# A minibinder for a Rhizoctonia solani DRBM domain-containing protein

The target was a DRBM domain-containing protein from Rhizoctonia solani, possibly a single domain of it.

Target sequence: MVRRYILNQAGESVDTFPWVQAFEAWAQRTRTTYNWSHAEHSNTSARWSATATFETHRITGYGQNKKQAERDAVIKIEKAGILYI

Starting minibinder: NQRQEKREKFLKSLKYFLFFKGMYERMQQKIYELVERMQQQQQQSQEQQQQLQEELEDLLFNNENSKYDAKYYLRKALRQLRQQ

A model of the two together, with the target as the first chain:
Amino acid sequence: MVRRYILNQAGESVDTFPWVQAFEAWAQRTRTTYNWSHAEHSNTSARWSATATFETHRITGYGQNKKQAERDAVIKIEKAGILYI
Amino acid sequence: NQRQEKREKFLKSLKYFLFFKGMYERMQQKIYELVERMQQQQQQSQEQQQQLQEELEDLLFNNENSKYDAKYYLRKALRQLRQQ
Repeated sequence: MVRRYILNQAGESVDTFPWVQAFEAWAQRTRTTYNWSHAEHSNTSARWSATATFETHRITGYGQNKKQAERDAVIKIEKAGILYI
Repeated sequence: NQRQEKREKFLKSLKYFLFFKGMYERMQQKIYELVERMQQQQQQSQEQQQQLQEELEDLLFNNENSKYDAKYYLRKALRQLRQQ
């Protein structure tokens, strides 16, 4: 049976929730392969992007570093409501 | 320096285990409170009872997911400990 999956199961603060780690656990549980692609945008004050690619999705997040860009991407994945179990 | 890196990975995985375990425990408490509320409200409208049942089902589902996430990071921490 396929059901909509929520990474932030208890509705923790966006700022404190370990978004990337919850996504990793979901991918491991569902046996979903995903990849990160990072890019630095030096002309925009060293701003980073991180693109998660998995299934048919390609979601890009932005941040001051790779870690924050990945976190932003995962928050966008949650908001898009595209994860299932 | 590899020793320090492995210790840092272990501590991070332990941190995430504790985070998801805390979520699991808080959701367990919410589940107990909801069940108690449902038992006290025997004469509620059918619509209210359906909403409470849906909330319970969502909490149980999310609670199991947090349990898995906690177990995942515990297993990861234990593997990292053995590599030291």

All structures were computed, and every statement about binding came from a predicted score for the interface, not from measurement.

## The faces opposite target Q9 and P18

Round 1 made the substitution N62F in the binder's second helix, and predicted binding was stronger. N62 had packed against target Q9, and F62 did the same, perhaps covering it better with a broad nonpolar ring. Elsewhere, binder Y68 gained a hydrogen bond to the backbone of target R29, while binder D69 lost one to target Q9. This variant became the parent sequence.

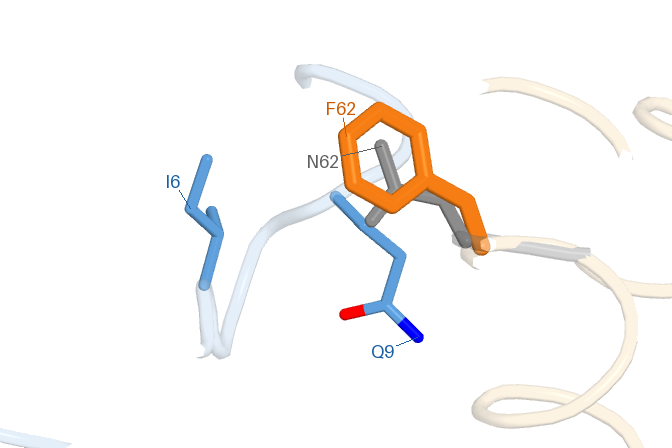
N62F beside target I6 and Q9, with the old side chain in gray, the new one in orange and target residues in blue. Dashes in these pictures mark polar contacts in a single prediction; the text follows the consensus of the predictions, so the two can differ.

Round 2 tried F19M in the first helix, and computed binding stayed about level. The phenylalanine had rested on target E12, F17 and P18, whereas methionine reached only P18. Binder M23 also picked up P18, which may have offset the loss. F19 was retained.

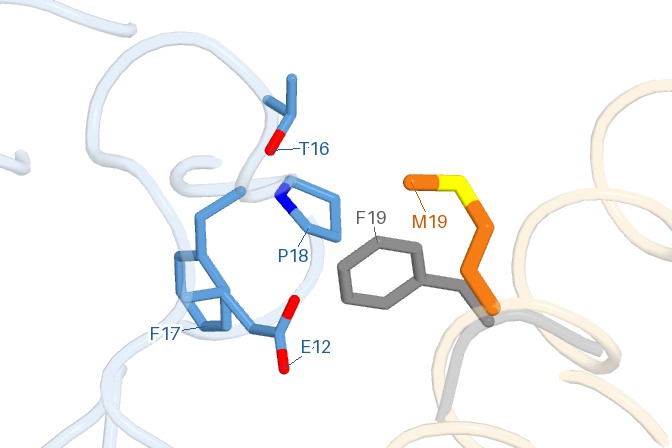
F19M with target E12, T16, F17 and P18.

## Around target R29, and the binder's loop

In round 3, N65D in the second helix ranked lower. Both side chains packed on target Y5, and the asparagine's hydrogen bond to target R29 became a salt bridge. Pairing opposite charges looked favorable, so the contacts did not explain the drop. The parent kept N65.

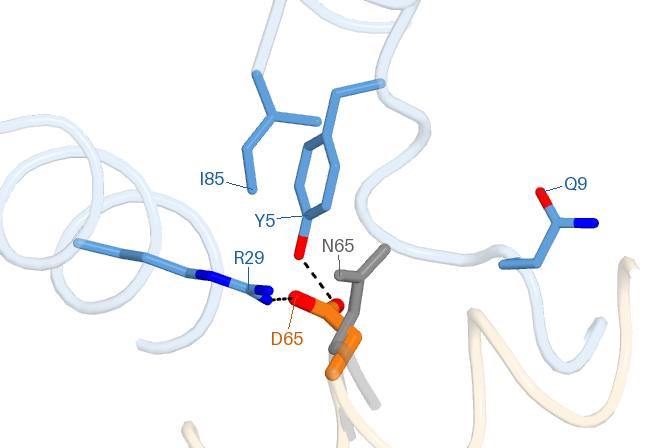
N65D among target Y5, Q9, R29 and I85.

Y68W, in round 4, was inferior by the score and was set aside. This second-helix tyrosine had packed on target R29 and hydrogen-bonded to its backbone. Tryptophan spread across target A25, Q28 and R29 but lacked that bond. Wider coverage apparently did not make up for the change in fit.

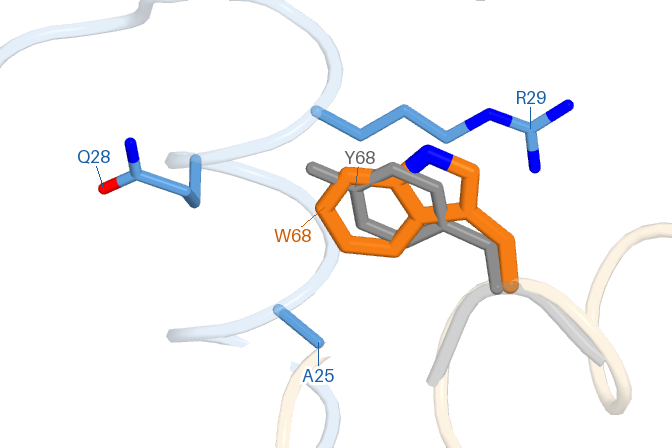
Y68W against target A25, Q28 and R29.

Round 5 introduced Q41G, and computed binding went up. Neither residue at this loop position held a steady contact with the target, although binder F19 gained packing on target T16. Glycine allows backbone angles that other residues resist and may have eased the turn between the helices, but the contacts gave no direct explanation. G41 joined the parent sequence.

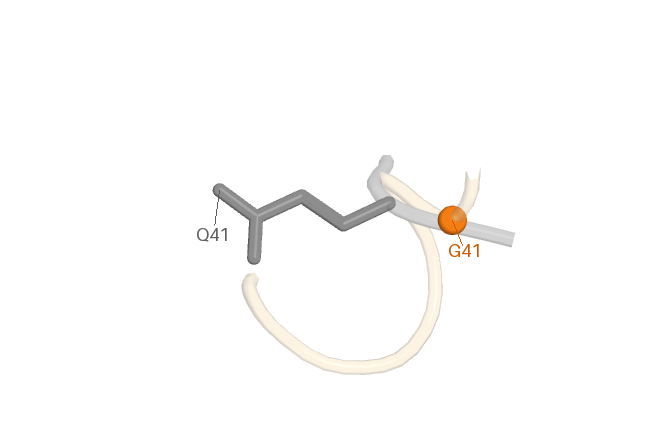
Q41G in the binder's loop, with no target residue close enough to be drawn.

With Y68I in round 6, predicted binding was much weaker, and the parent was unchanged. In this parent Y68 simply packed on target R29, and so did isoleucine. The contacts therefore did not account for the fall, though a short, branched side chain might lie along arginine less well than a flat ring.

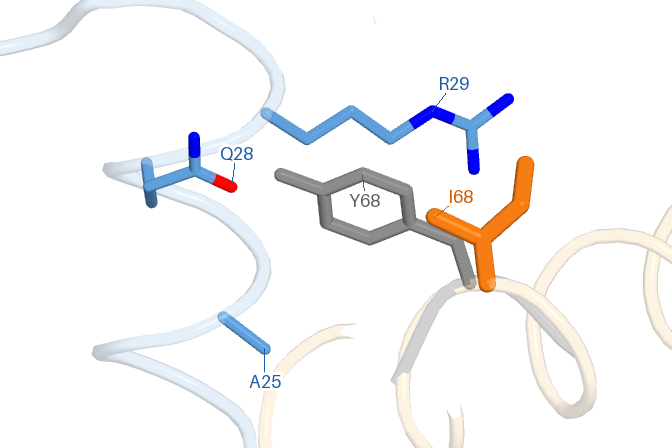
Y68I facing target A25, Q28 and R29.

## Across both binder helices

Round 7 combined R26N, M27V, Y72N and Y73N, and the variant ranked far lower. It could not be placed on the target with confidence, so only the old contacts were informative. In the first helix, R26 had formed a salt bridge with target E12, and M27 had packed on target A10.

In the second helix, Y72 had lain over target E24, A25 and Q28, and Y73 had packed on target Q21 and hydrogen-bonded to its backbone. Both tyrosines had also hydrogen-bonded to target E24. Asparagines would offer neither the charge of arginine nor the surface of the rings, but no single substitution could be blamed. None was kept.

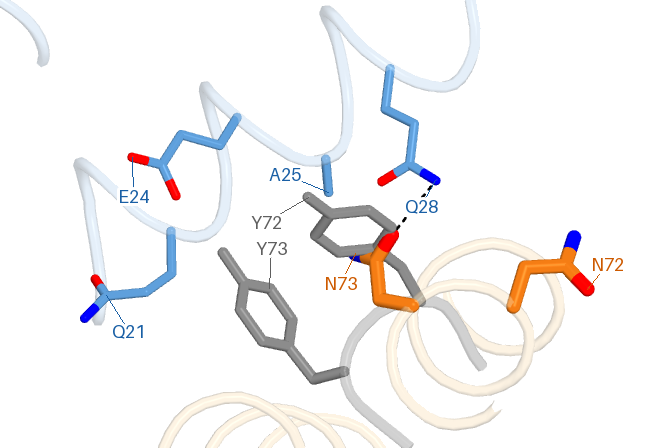
Y72N and Y73N with target Q21, E24, A25 and Q28.

Round 8 brought together K30T, F62Y, E64F and D69E. Computed binding went down sharply, and no reliable binding arrangement emerged. Binder K30 had hydrogen-bonded to the backbone of target A10, and F62 had packed on target I6 and Q9. Binder E64 had only grazed target R29, as D69 had target Y5 and A25. A shorter side chain at 30 or an added hydroxyl at 62 could have mattered, but the effects were inseparable, and the set was dropped.

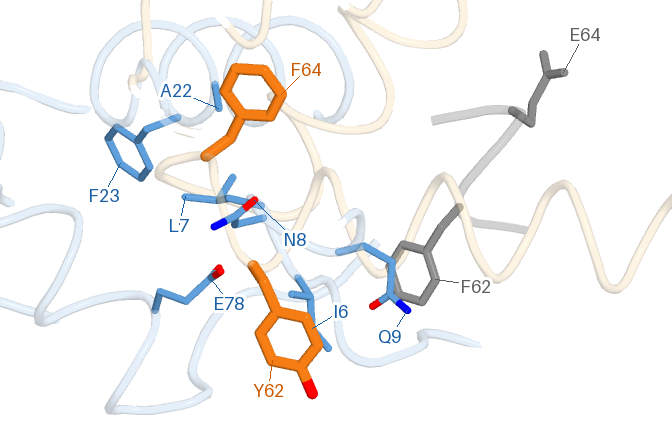
F62Y and E64F, with the variant overlaid on the earlier design's pose, near target I6, L7, N8, Q9, A22, F23 and E78.

## The patch from target R3 to R29

The round 9 substitution, Y68Q, was expected to hurt binding and was not adopted. Glutamine still packed on target R29, as tyrosine had, while binder F19 lost contact with target T16. Along with the isoleucine result, this suggested a benefit from a ring at 68, although round 4 had shown that an aromatic residue alone was no guarantee.

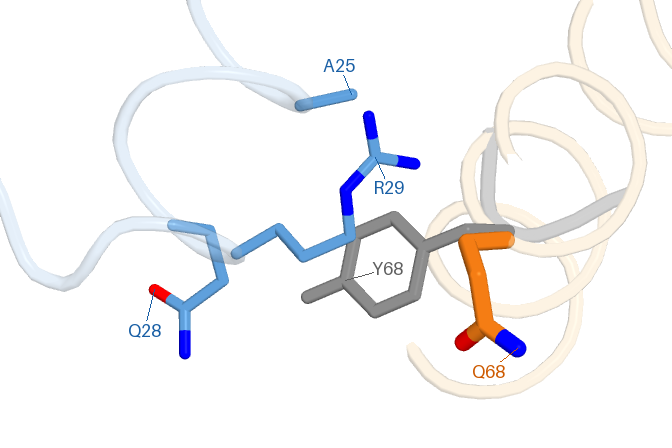
Y68Q next to target A25, Q28 and R29.

Round 10 repeated N65D, and this time it was superior by the score. N65 had packed on target Y5 and hydrogen-bonded to target R29. D65 now formed salt bridges with both target R3 and R29 and packed on target Y5 and Q9. Binder D58 gave up its own bridge to target R3, and binder F19 lost target T16.

Engaging both arginines may have been what distinguished this aspartate from the one in round 3, which had bridged only to R29. The two parents differed only by Q41G, away from the interface, so the benefit appeared sensitive to small shifts in the model. D65 was carried forward.

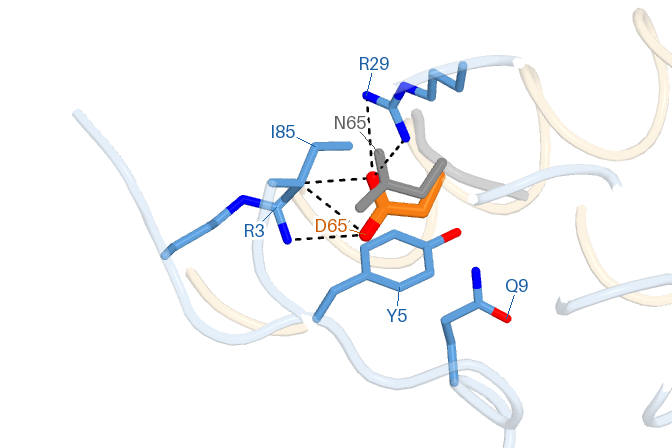
N65D amid target R3, Y5, Q9, R29 and I85.

## The target's A10 loop and Q21 helix

Round 11 applied M23V, M27V, Y68W and Y73W together, and the result ranked higher. The valines touched less than the methionines had. Binder position 23 went from packing on target A10, E12 and F17 to E12 alone, and position 27 kept target A10 but let go of Q9.

W68 packed on target R29 as the tyrosine had. W73 preserved the packing and backbone hydrogen bond at target Q21, and it packed on target E24 where Y73 had made a hydrogen bond. Binder D69 gained a hydrogen bond to target Y5.

Smaller side chains on one helix and larger ones on the other may have let the binder seat better. No substitution could be credited individually, particularly since Y68W alone had ranked lower in an earlier parent. All four entered the parent sequence.

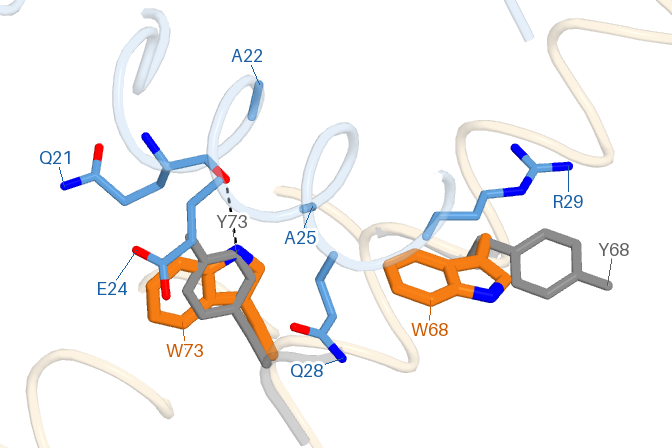
Y68W and Y73W along target Q21, A22, E24, A25, Q28 and R29.

## Around target Y5, I6 and Q9

In round 12, Q4E, Y24F, F62N and D69A made predicted binding far weaker and left the binder's placement uncertain. Binder Q4 and Y24, in the first helix, had made no lasting target contacts. F62 had packed on target I6 and Q9, and D69 had hydrogen-bonded to target Y5 and Q9, which an alanine side chain cannot do. Those two changes were the likelier causes. The parent stood.

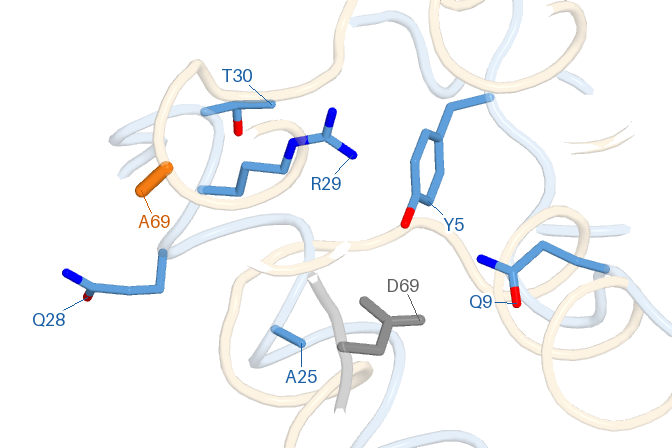
D69A, with the variant overlaid on the earlier design's pose, near target Y5, Q9, A25, Q28, R29 and T30.

Round 13 tested F62N alone, and it was markedly inferior by the score, again with no dependable docked model. Removing the ring from target I6 and Q9 was thus enough to cause a fall like that of round 12, which left the cost of D69A unknown. In agreement with round 1, this spot seemed to prefer a large hydrophobic side chain to a small amide. F62 stayed.

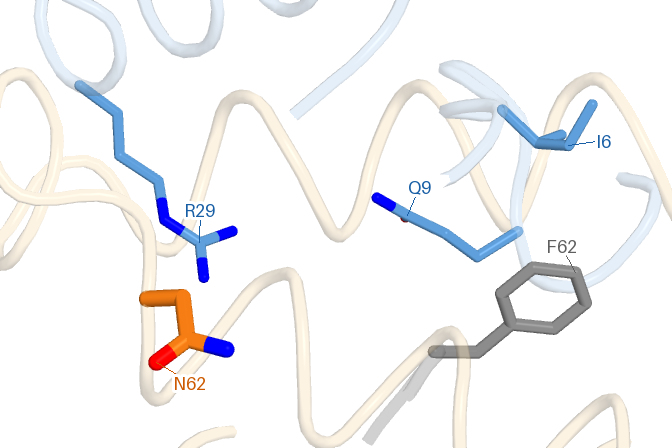
F62N, with the variant overlaid on the earlier design's pose, beside target I6, Q9 and R29.

S66A, in round 14, made no real difference to computed binding. Serine and alanine at this second-helix position both just brushed target Q9, suggesting that the hydroxyl contributed little. Binder K30 gained a hydrogen bond to the backbone of target A10 without a clear benefit. The parent retained S66.

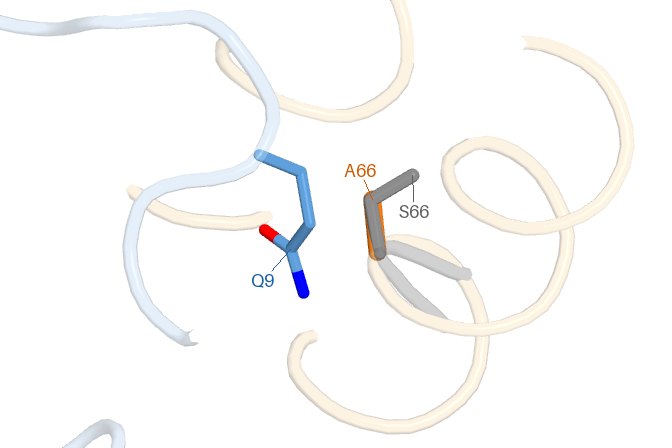
S66A near target Q9.

## Along the binder's first helix

Round 15 combined Y16R, R26H, K30R and D69E, which together were expected to hurt binding severely. The variant had no trustworthy position on the target and was discarded. Binder Y16 had packed on target P18 and Q21 and hydrogen-bonded to Q21. R26 had lain against target E12 and formed a salt bridge with it, K30 had packed on target A10, and D69 had hydrogen-bonded to target Y5 and Q9.

Histidine is shorter than arginine and mostly uncharged, while glutamate would have pushed the carboxylate at 69 farther out. Either change, or the loss of the ring at 16, could have disturbed the fit, but their shares were unresolved.

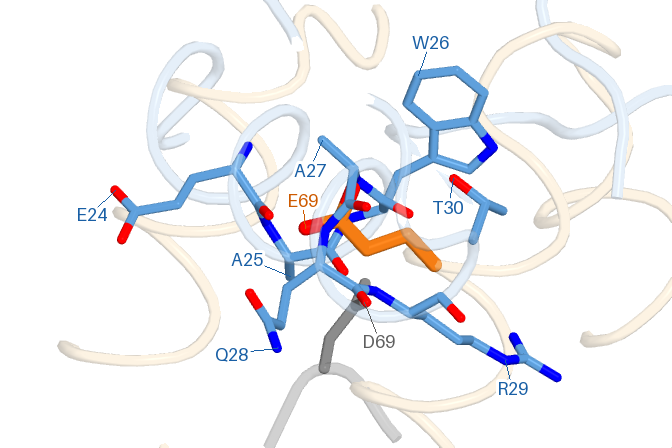
D69E, with the variant overlaid on the earlier design's pose, near target E24, A25, W26, A27, Q28, R29 and T30.

In round 16, K30L ranked far lower, with no confidently modelled complex, and was not kept. The lysine had packed on target A10 and, in some models, hydrogen-bonded to its backbone. Leucine lacks both the reach and the charged tip, which may have mattered here, although such modest contact did not fully explain so large a drop.

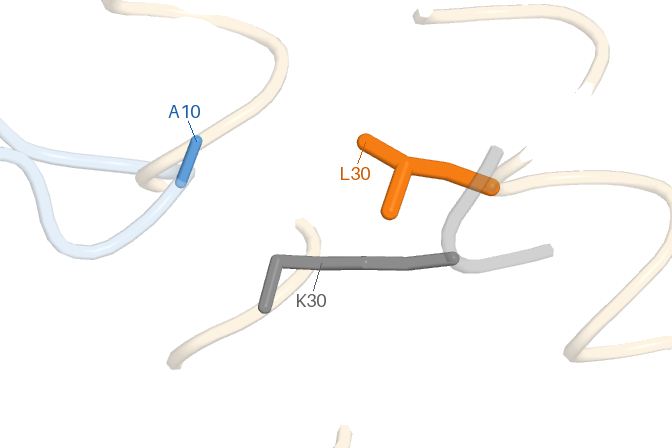
K30L, with the variant overlaid on the earlier design's pose, next to target A10.

## The interface as a whole

The best design was the parent sequence from round 11, carrying M23V, M27V, Q41G, N62F, N65D, Y68W and Y73W. It ranked far higher than the start, and its interface was predicted with confidence.

Final sequence: NQRQEKREKFLKSLKYFLFFKGVYERVQQKIYELVERMQQGQQQSQEQQQQLQEELEDLLFFNEDSKWDAKYWLRKALRQLRQQ

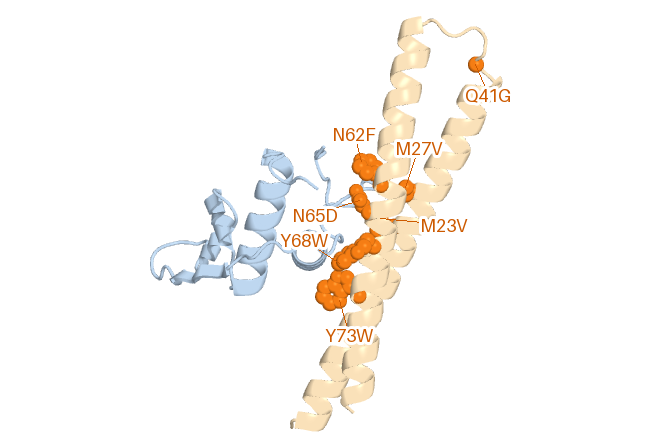
The final complex, with the target in pale blue, the binder in pale orange and side chains that differ from the start as orange spheres.

The predictions favored phenylalanine at binder position 62, against target I6 and Q9, and lysine at 30, beside target A10. These were among the clearest preferences, since each was tested alone. Aspartate at 65 was favored when it reached both target R3 and R29. Position 68 appeared to need a suitably placed ring on target R29, with tryptophan favored only alongside V23, V27 and W73.

Other features rested on modelled contacts and grouped substitutions. Binder aromatics at 16, 19 and 20 covered the area around target P18, though methionine was tolerated at 19, and those at 72 and 73 covered the target helix from Q21 to Q28. Binder R26 and K76 supplied positive charges for target E12 and E24, respectively, while D69 hydrogen-bonded to target Y5 and Q9. Binder K12 sat close to the like-charged target K67, a possible liability that was never tested.

The predictions argued against asparagine at binder position 62, isoleucine or glutamine at 68, leucine at 30, and replacing several aromatic and charged contacts at once.